Target, a metal-sensitive transcriptional repressor: MHGYDENKDAYLKRLRRVEGQVRGIERMVEDDSYCIDVLTQISAATRALQGVALALLEDHLRHCVADAISHRGADAEEKLQEATEAIKRLVKS

Starting minibinder: GHPTKRELAERVRERFARRYRESGLSEAGIAEARSLQDVLIALLLSLDEKDSDPEEDEEQFATVDRISDLLIEFFKSAQ

Predicted complex (target, then binder):
């Protein structure tokens, strides 16, 4: 599956960057870094994850629209609803 | 300088309104699409009034614009 594999590599690269950010935060706490600097880095990591979430949603919606246009849309409403509820869950967290 | 997150959100909402008025969507489709855009805007506004990065903000709100266009297309196909 070419489309999935292409998107997968991009997502993994972004997630590895976030992983590095979290490890950096761990080191800052271990080193007794200033609290506000730690909070700033936590905010940066959270924003990076939100960017990944938006990209995943955009990719998912493109497939839903393509399915709807091709008359394969039996699942599209269900998948959109699932994605929407997942995003709403992120906002509440 | 550059726009605030609230100004970016306002621009995204205004553009979307122009788009769905032209779209032929039903009132119900408009309401649903708008509700979903509001969730995405709330996500972007929730974190970092004080820690804004203008370039990241612009990129993220541009992504919401693109998602908004896809919502219009999706709900049109469902009518």
């Amino acid at each position: 599956m070419h489309g999935y594999d292409e998107n997968k590599d991009a997502y993994l690269k972004r997630l590895r960057r976030v992983e590095g950010q979290v490890r950096g935060i761990e080191r800052m706490v271990e080193d007794d870094s200033y609290c506000i600097d730690v909070l700033t880095q936590i905010s940066a990591a959270t924003r990076a994850l939100q960017g990944v979430a938006l990209a995943l949603l955009e990719d998912h919606l493109r497939h839903c629209v393509a399915d709807a246009i091709s008359h394969r849309g039996a699942d599209a409403e269900e998948k959109l609803q699932e994605a929407t509820e997942a995003i709403k869950r992120l906002v509440k967290s | 300088g550059h726009p605030t997150k609230r100004e970016l959100a306002e621009r995204v909402r205004e553009r979307f309104a122009r788009r769905y008025r032209e779209s032929g969507l039903s009132e119900a489709g408009i309401a649903e699409a708008r509700s979903l855009q509001d969730v995405l805007i709330a996500l972007l506004l929730s974190l970092d009034e004080k820690d804004s990065d203008p370039e990241e903000d612009e990129e993220q709100f541009a992504t919401v614009d693109r998602i908004s266009d896809l919502l219009i297309e999706f709900f049109k196909s469902a009518q």

Every structure and binding effect here is computed, not measured.

## Step 1: L70E/S77F

What happens when binder helix 3 trades a leucine for an acid and a serine for an aromatic ring?

Result: Predicted affinity decreases. Neither this variant nor the start, which is the running best, has a reliable placement on the target, so contacts cannot say why.

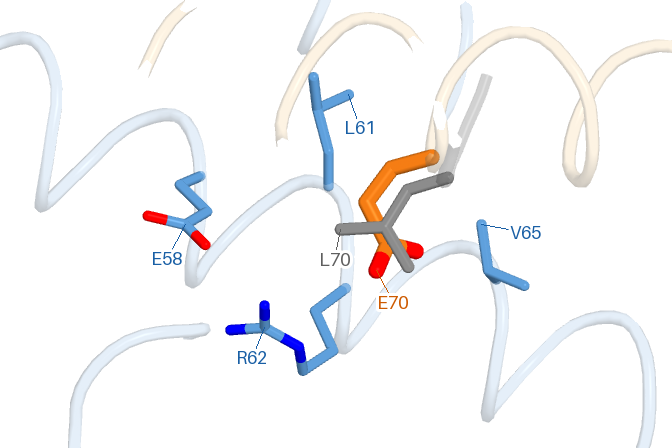
L70E with target E58, L61, R62 and V65, the old side chain in gray, the new in orange and target residues in blue. In every panel, a dashed line is a polar contact in that particular model; the text follows the consensus of the predictions, so the two can differ.

## Step 2: D51Q

Does a binder loop fare differently with neutral glutamine in place of aspartate?

Result: The variant is predicted to bind more weakly. The lost negative charge may matter, though no dependable contacts confirm this.

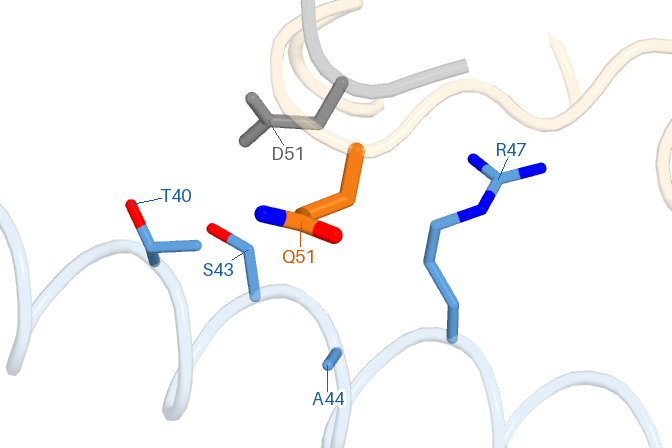
D51Q with target T40, S43, A44 and R47.

## Step 3: R66H

Can histidine stand in for arginine on helix 3?

Result: The substitution is predicted to impair binding. Histidine is shorter and mostly uncharged, but the docking is too uncertain to blame either property.

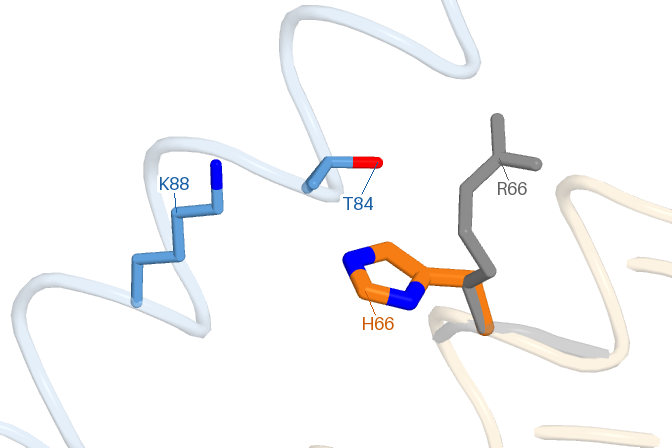
R66H with target T84 and K88, the old binder overlaid on the new pose.

## Step 4: L47R/D53S

What if the loop gains an arginine and loses an aspartate?

Result: Predicted affinity falls. The loop becomes more positive and less hydrophobic at once, and the two effects cannot be separated.

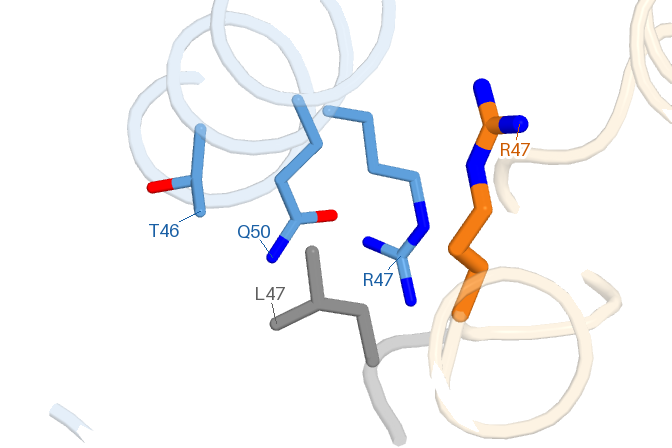
L47R with target T46, R47 and Q50.

## Step 5: D51H/I67K

How does a loop histidine fare alongside a lysine on helix 3?

Result: Weaker binding is predicted. Lysine would be costly to bury in isoleucine's place, but losing the aspartate could also contribute.

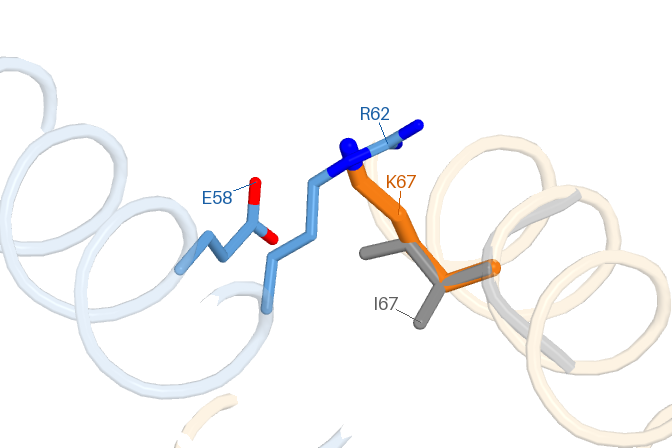
I67K with target E58 and R62, the old binder overlaid on the new pose.

## Step 6: L70F/F75Y

Does helix 3 suit an extra ring and an extra hydroxyl?

Result: The pair is predicted to impair binding. Both side chains grow, though without a settled pose no clash can be identified.

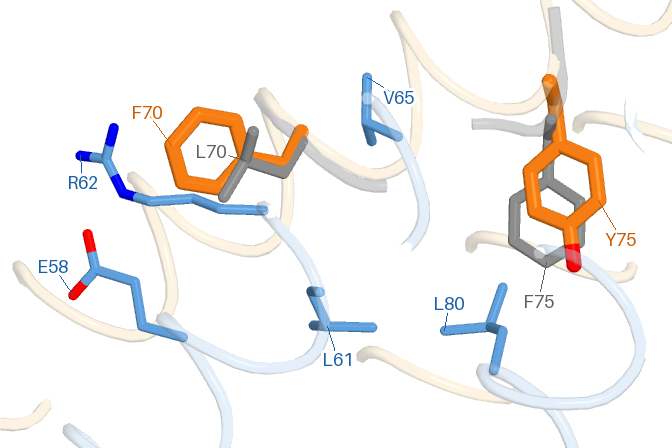
L70F/F75Y with target E58, L61, R62, V65 and L80.

## Step 7: L43T/F75L

What about smaller side chains on helices 2 and 3?

Result: Predicted affinity drops. Both substitutions remove nonpolar surface, a plausible but unconfirmed cause.

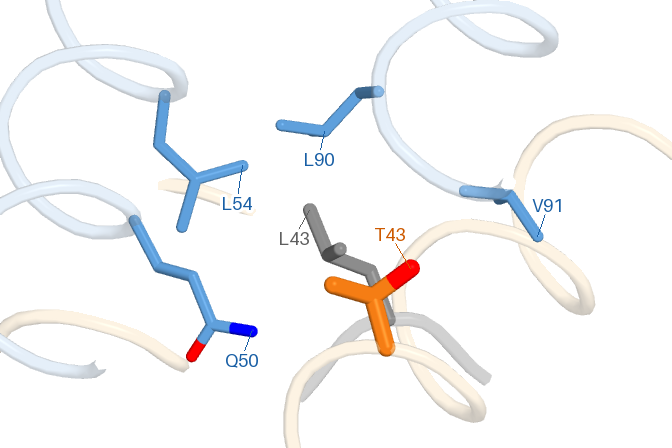
L43T with target Q50, L54, L90 and V91.

## Step 8: D48L/I67V

What follows when a loop acid becomes leucine and a helix 3 isoleucine loses one carbon?

Result: This design is predicted to bind more weakly. Its placement is unresolved, and neither substitution can be singled out.

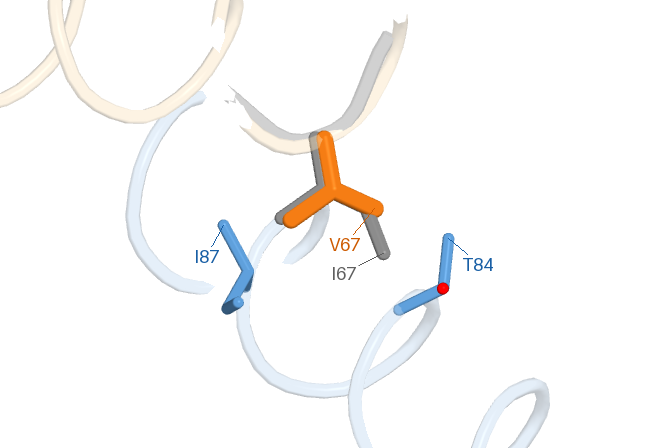
I67V with target T84 and I87, the old binder overlaid on the new pose.

## Step 9: I67V/L71F

How does the same valine fare with a phenylalanine one turn along the helix?

Result: Predicted affinity decreases. The valine appears in both weaker variants, which hints that isoleucine fits better, but it is not tested alone.

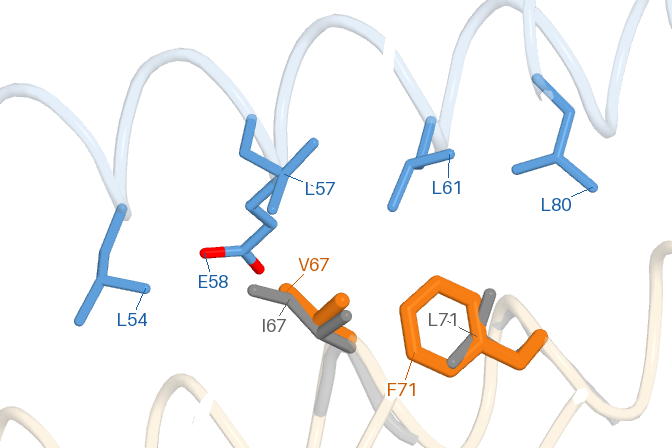
I67V/L71F with target L54, L57, E58, L61 and L80.

## Step 10: L70F

What does phenylalanine at binder position 70 do by itself?

Result: It is predicted to impair binding. The ring may suit this spot less well than leucine does, so the loss in step 6 need not come from F75Y.

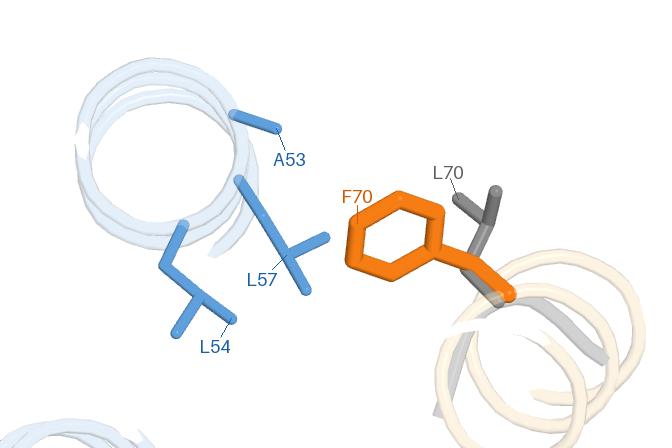
L70F with target A53, L54 and L57, the old binder overlaid on the new pose.

## Step 11: T63N/F74Y

How does helix 3 respond when two side chains become more polar?

Result: Binding is predicted to weaken. Amides and hydroxyls need hydrogen-bond partners when buried, but the uncertain pose leaves their surroundings unknown.

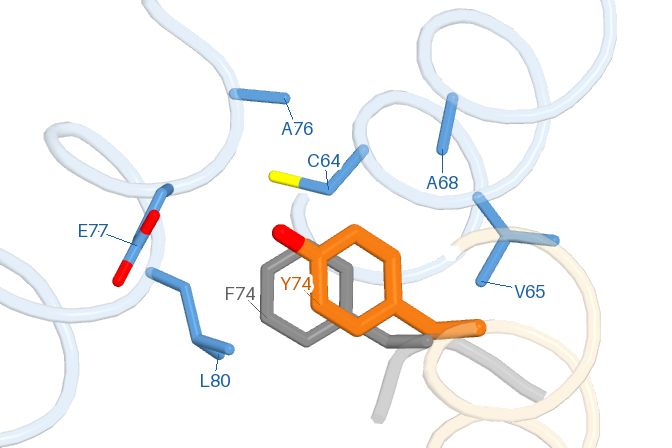
F74Y with target C64, V65, A68, A76, E77 and L80.

## Step 12: T63Q

And if that threonine alone becomes glutamine?

Result: Predicted affinity declines, and the start remains the running best. Together with step 11, this suggests that compact threonine suits the position better than an amide.

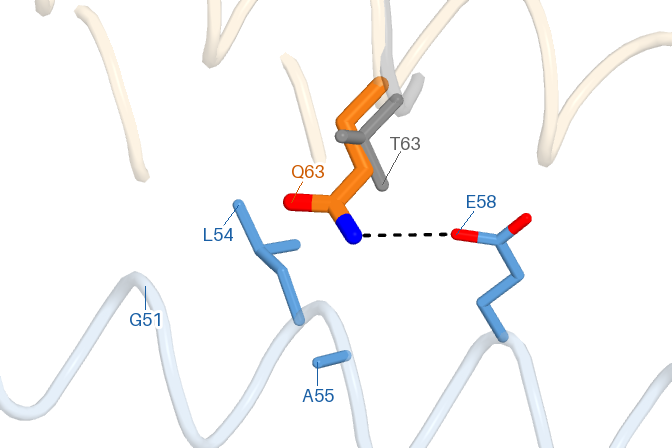
T63Q with target G51, L54, A55 and E58.

## Step 13: L43M

Does it matter if a helix 2 leucine becomes methionine?

Result: The variant is predicted to bind far more tightly and becomes the running best. The binder now docks in a defined way, with its M43 against target Q50, L54 and V91 and a backbone-mediated hydrogen bond to Q50. Unbranched, flexible methionine may follow this surface better than either leucine or threonine.

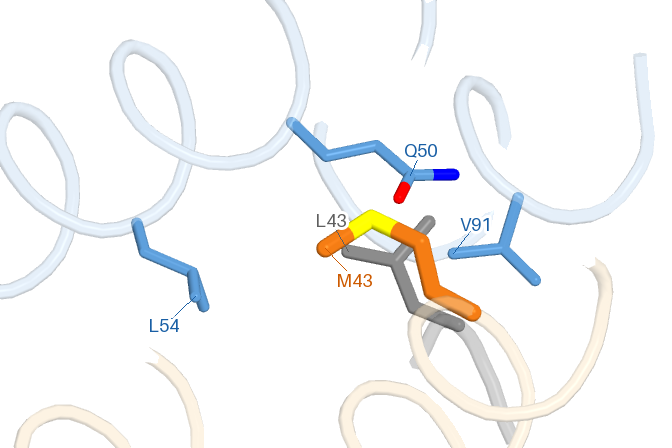
L43M with target Q50, L54 and V91.

## Step 14: V39G/Q60L

With M43 kept, what comes of glycine on helix 2 and leucine on helix 3?

Result: Predicted affinity increases greatly, and both substitutions join the running best. Binder V39 rests on target K88 and V91, whereas glycine only grazes V91. Binder Q60 touches target L54 and hydrogen-bonds to the backbone of R47, while leucine simply lies against R47.

Elsewhere, binder L36 gains target I87 and K88, binder L40 shifts from target L54 to V91, and binder M43 loses its hydrogen bond and its V91 contact. Removing the valine may let helix 2 settle differently, but neither substitution can take sole credit.

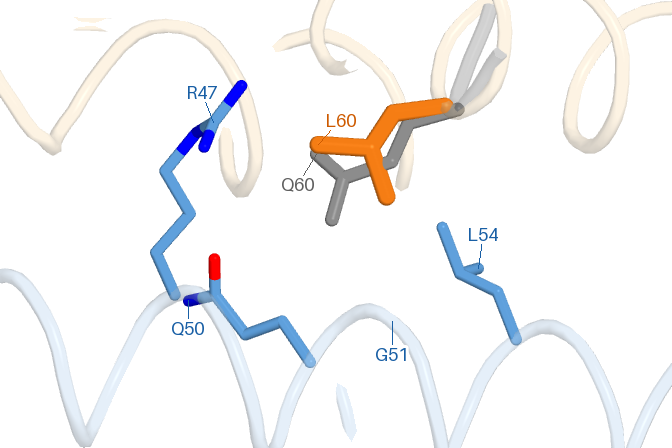
Q60L with target R47, Q50, G51 and L54.

## Step 15: D48P/S77A

What do a loop proline and an alanine near the end of helix 3 bring?

Result: They are predicted to improve binding and are carried forward. Binder D48 has no lasting target contact, and proline just brushes target S43. Binder S77 skims target A68 and I69, whereas alanine sits against A68. Binder L44 also gains target Q50. Proline may stiffen the loop and alanine may steady the helix, though their shares are unknown.

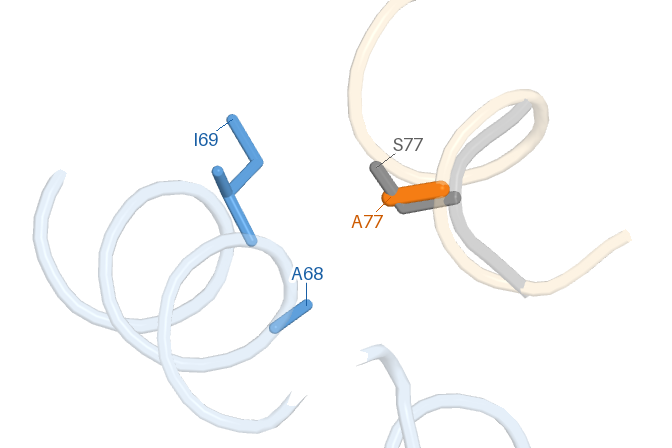
S77A with target A68 and I69.

## Step 16: L47H

How does polar histidine compare with leucine in the loop?

Result: Predicted affinity is about unchanged, so the running best keeps leucine. Histidine retains the contacts with target T46 and R47, adds Q50, and hydrogen-bonds to S43 and Q50. Binder D57 gains a salt bridge to target R47, but binder L44, D51 and L70 lose their respective links to target Q50, R47 and E58. Gains and losses seem to cancel.

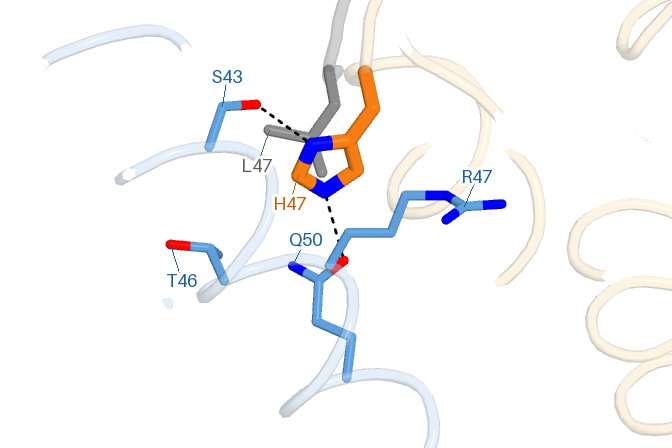
L47H with target S43, T46, R47 and Q50.

## Step 17: I67Y/L70H

Can polar rings replace two aliphatic side chains on helix 3?

Result: The design is predicted to bind far more weakly and is set aside. In the running best, binder I67 nestles among target L54, L57, E58 and L61, and binder L70 meets target E58, L61 and R62. With the rings, no reliable docking remains, perhaps because their shape and polarity fit this patch poorly.

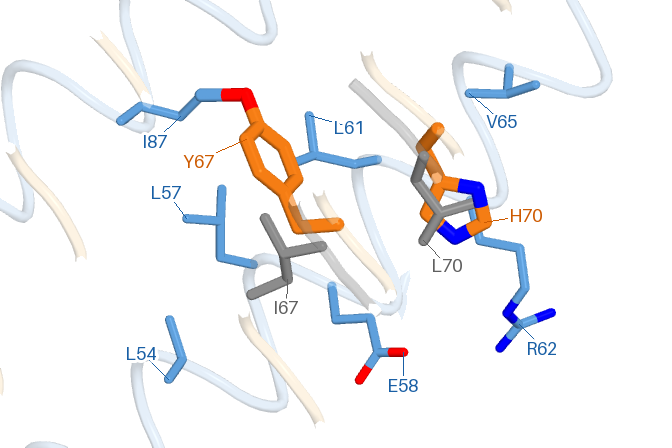
I67Y/L70H with target L54, L57, E58, L61, R62, V65 and I87.

## Step 18: E32N

What if a helix 2 glutamate becomes a shorter, neutral asparagine?

Result: Predicted binding holds roughly steady, and the running best stands. Binder E32 only grazes target T84 and K88, and asparagine makes no persistent contact. Binder L40 gains target L57 while binder L71 loses target I87. Position 32 appears peripheral.

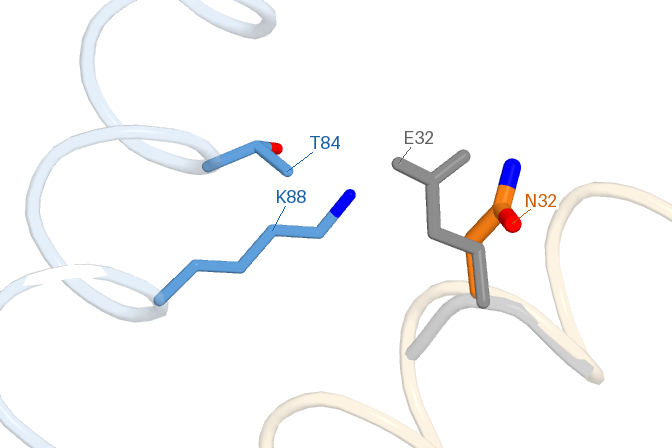
E32N with target T84 and K88.

## What the target asks of a binder

The best design overall carries V39G/L43M/D48P/Q60L/S77A and is predicted to bind far more tightly than the start: GHPTKRELAERVRERFARRYRESGLSEAGIAEARSLQDGLIAMLLSLPEKDSDPEEDEELFATVDRISDLLIEFFKAAQ

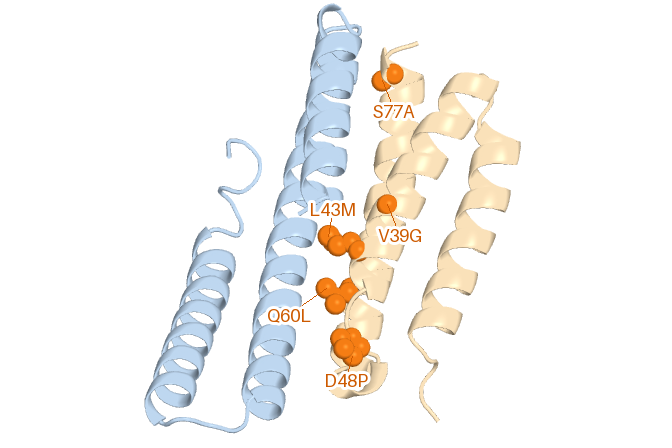
The whole final complex, with the target pale blue, the binder pale orange and side chains that differ from the start as orange spheres.

The predictions favor a broad hydrophobic face laid across the target's helices. On binder helix 2, leucines 36 and 40 together cover target T84, I87, K88 and V91. Binder M43, the only substitution with a large gain on its own, ends up against target Q50, L54, L90 and V91, supported by binder L44.

On helix 3, compact T63 and V64 meet target L54, aliphatic I67, L70 and L71 surround target L61, and aromatic F74 and F75 reach target L80. Charged groups find opposite partners: binder E56 pairs with target R47, and binder R66 with target E58. Target R47 also holds binder D51 through a backbone hydrogen bond and lies against binder L47 and L60. The predictions support binder G39 with L60, and P48 with A77, only as pairs.

They argue against rings at binder position 70, glutamine at 51 or 63, and histidine at 66. Less directly, they disfavor replacing I67 or putting a charge at 70. Extra hydrogen bonds bring no predicted gain at position 47, where other contacts are lost in exchange.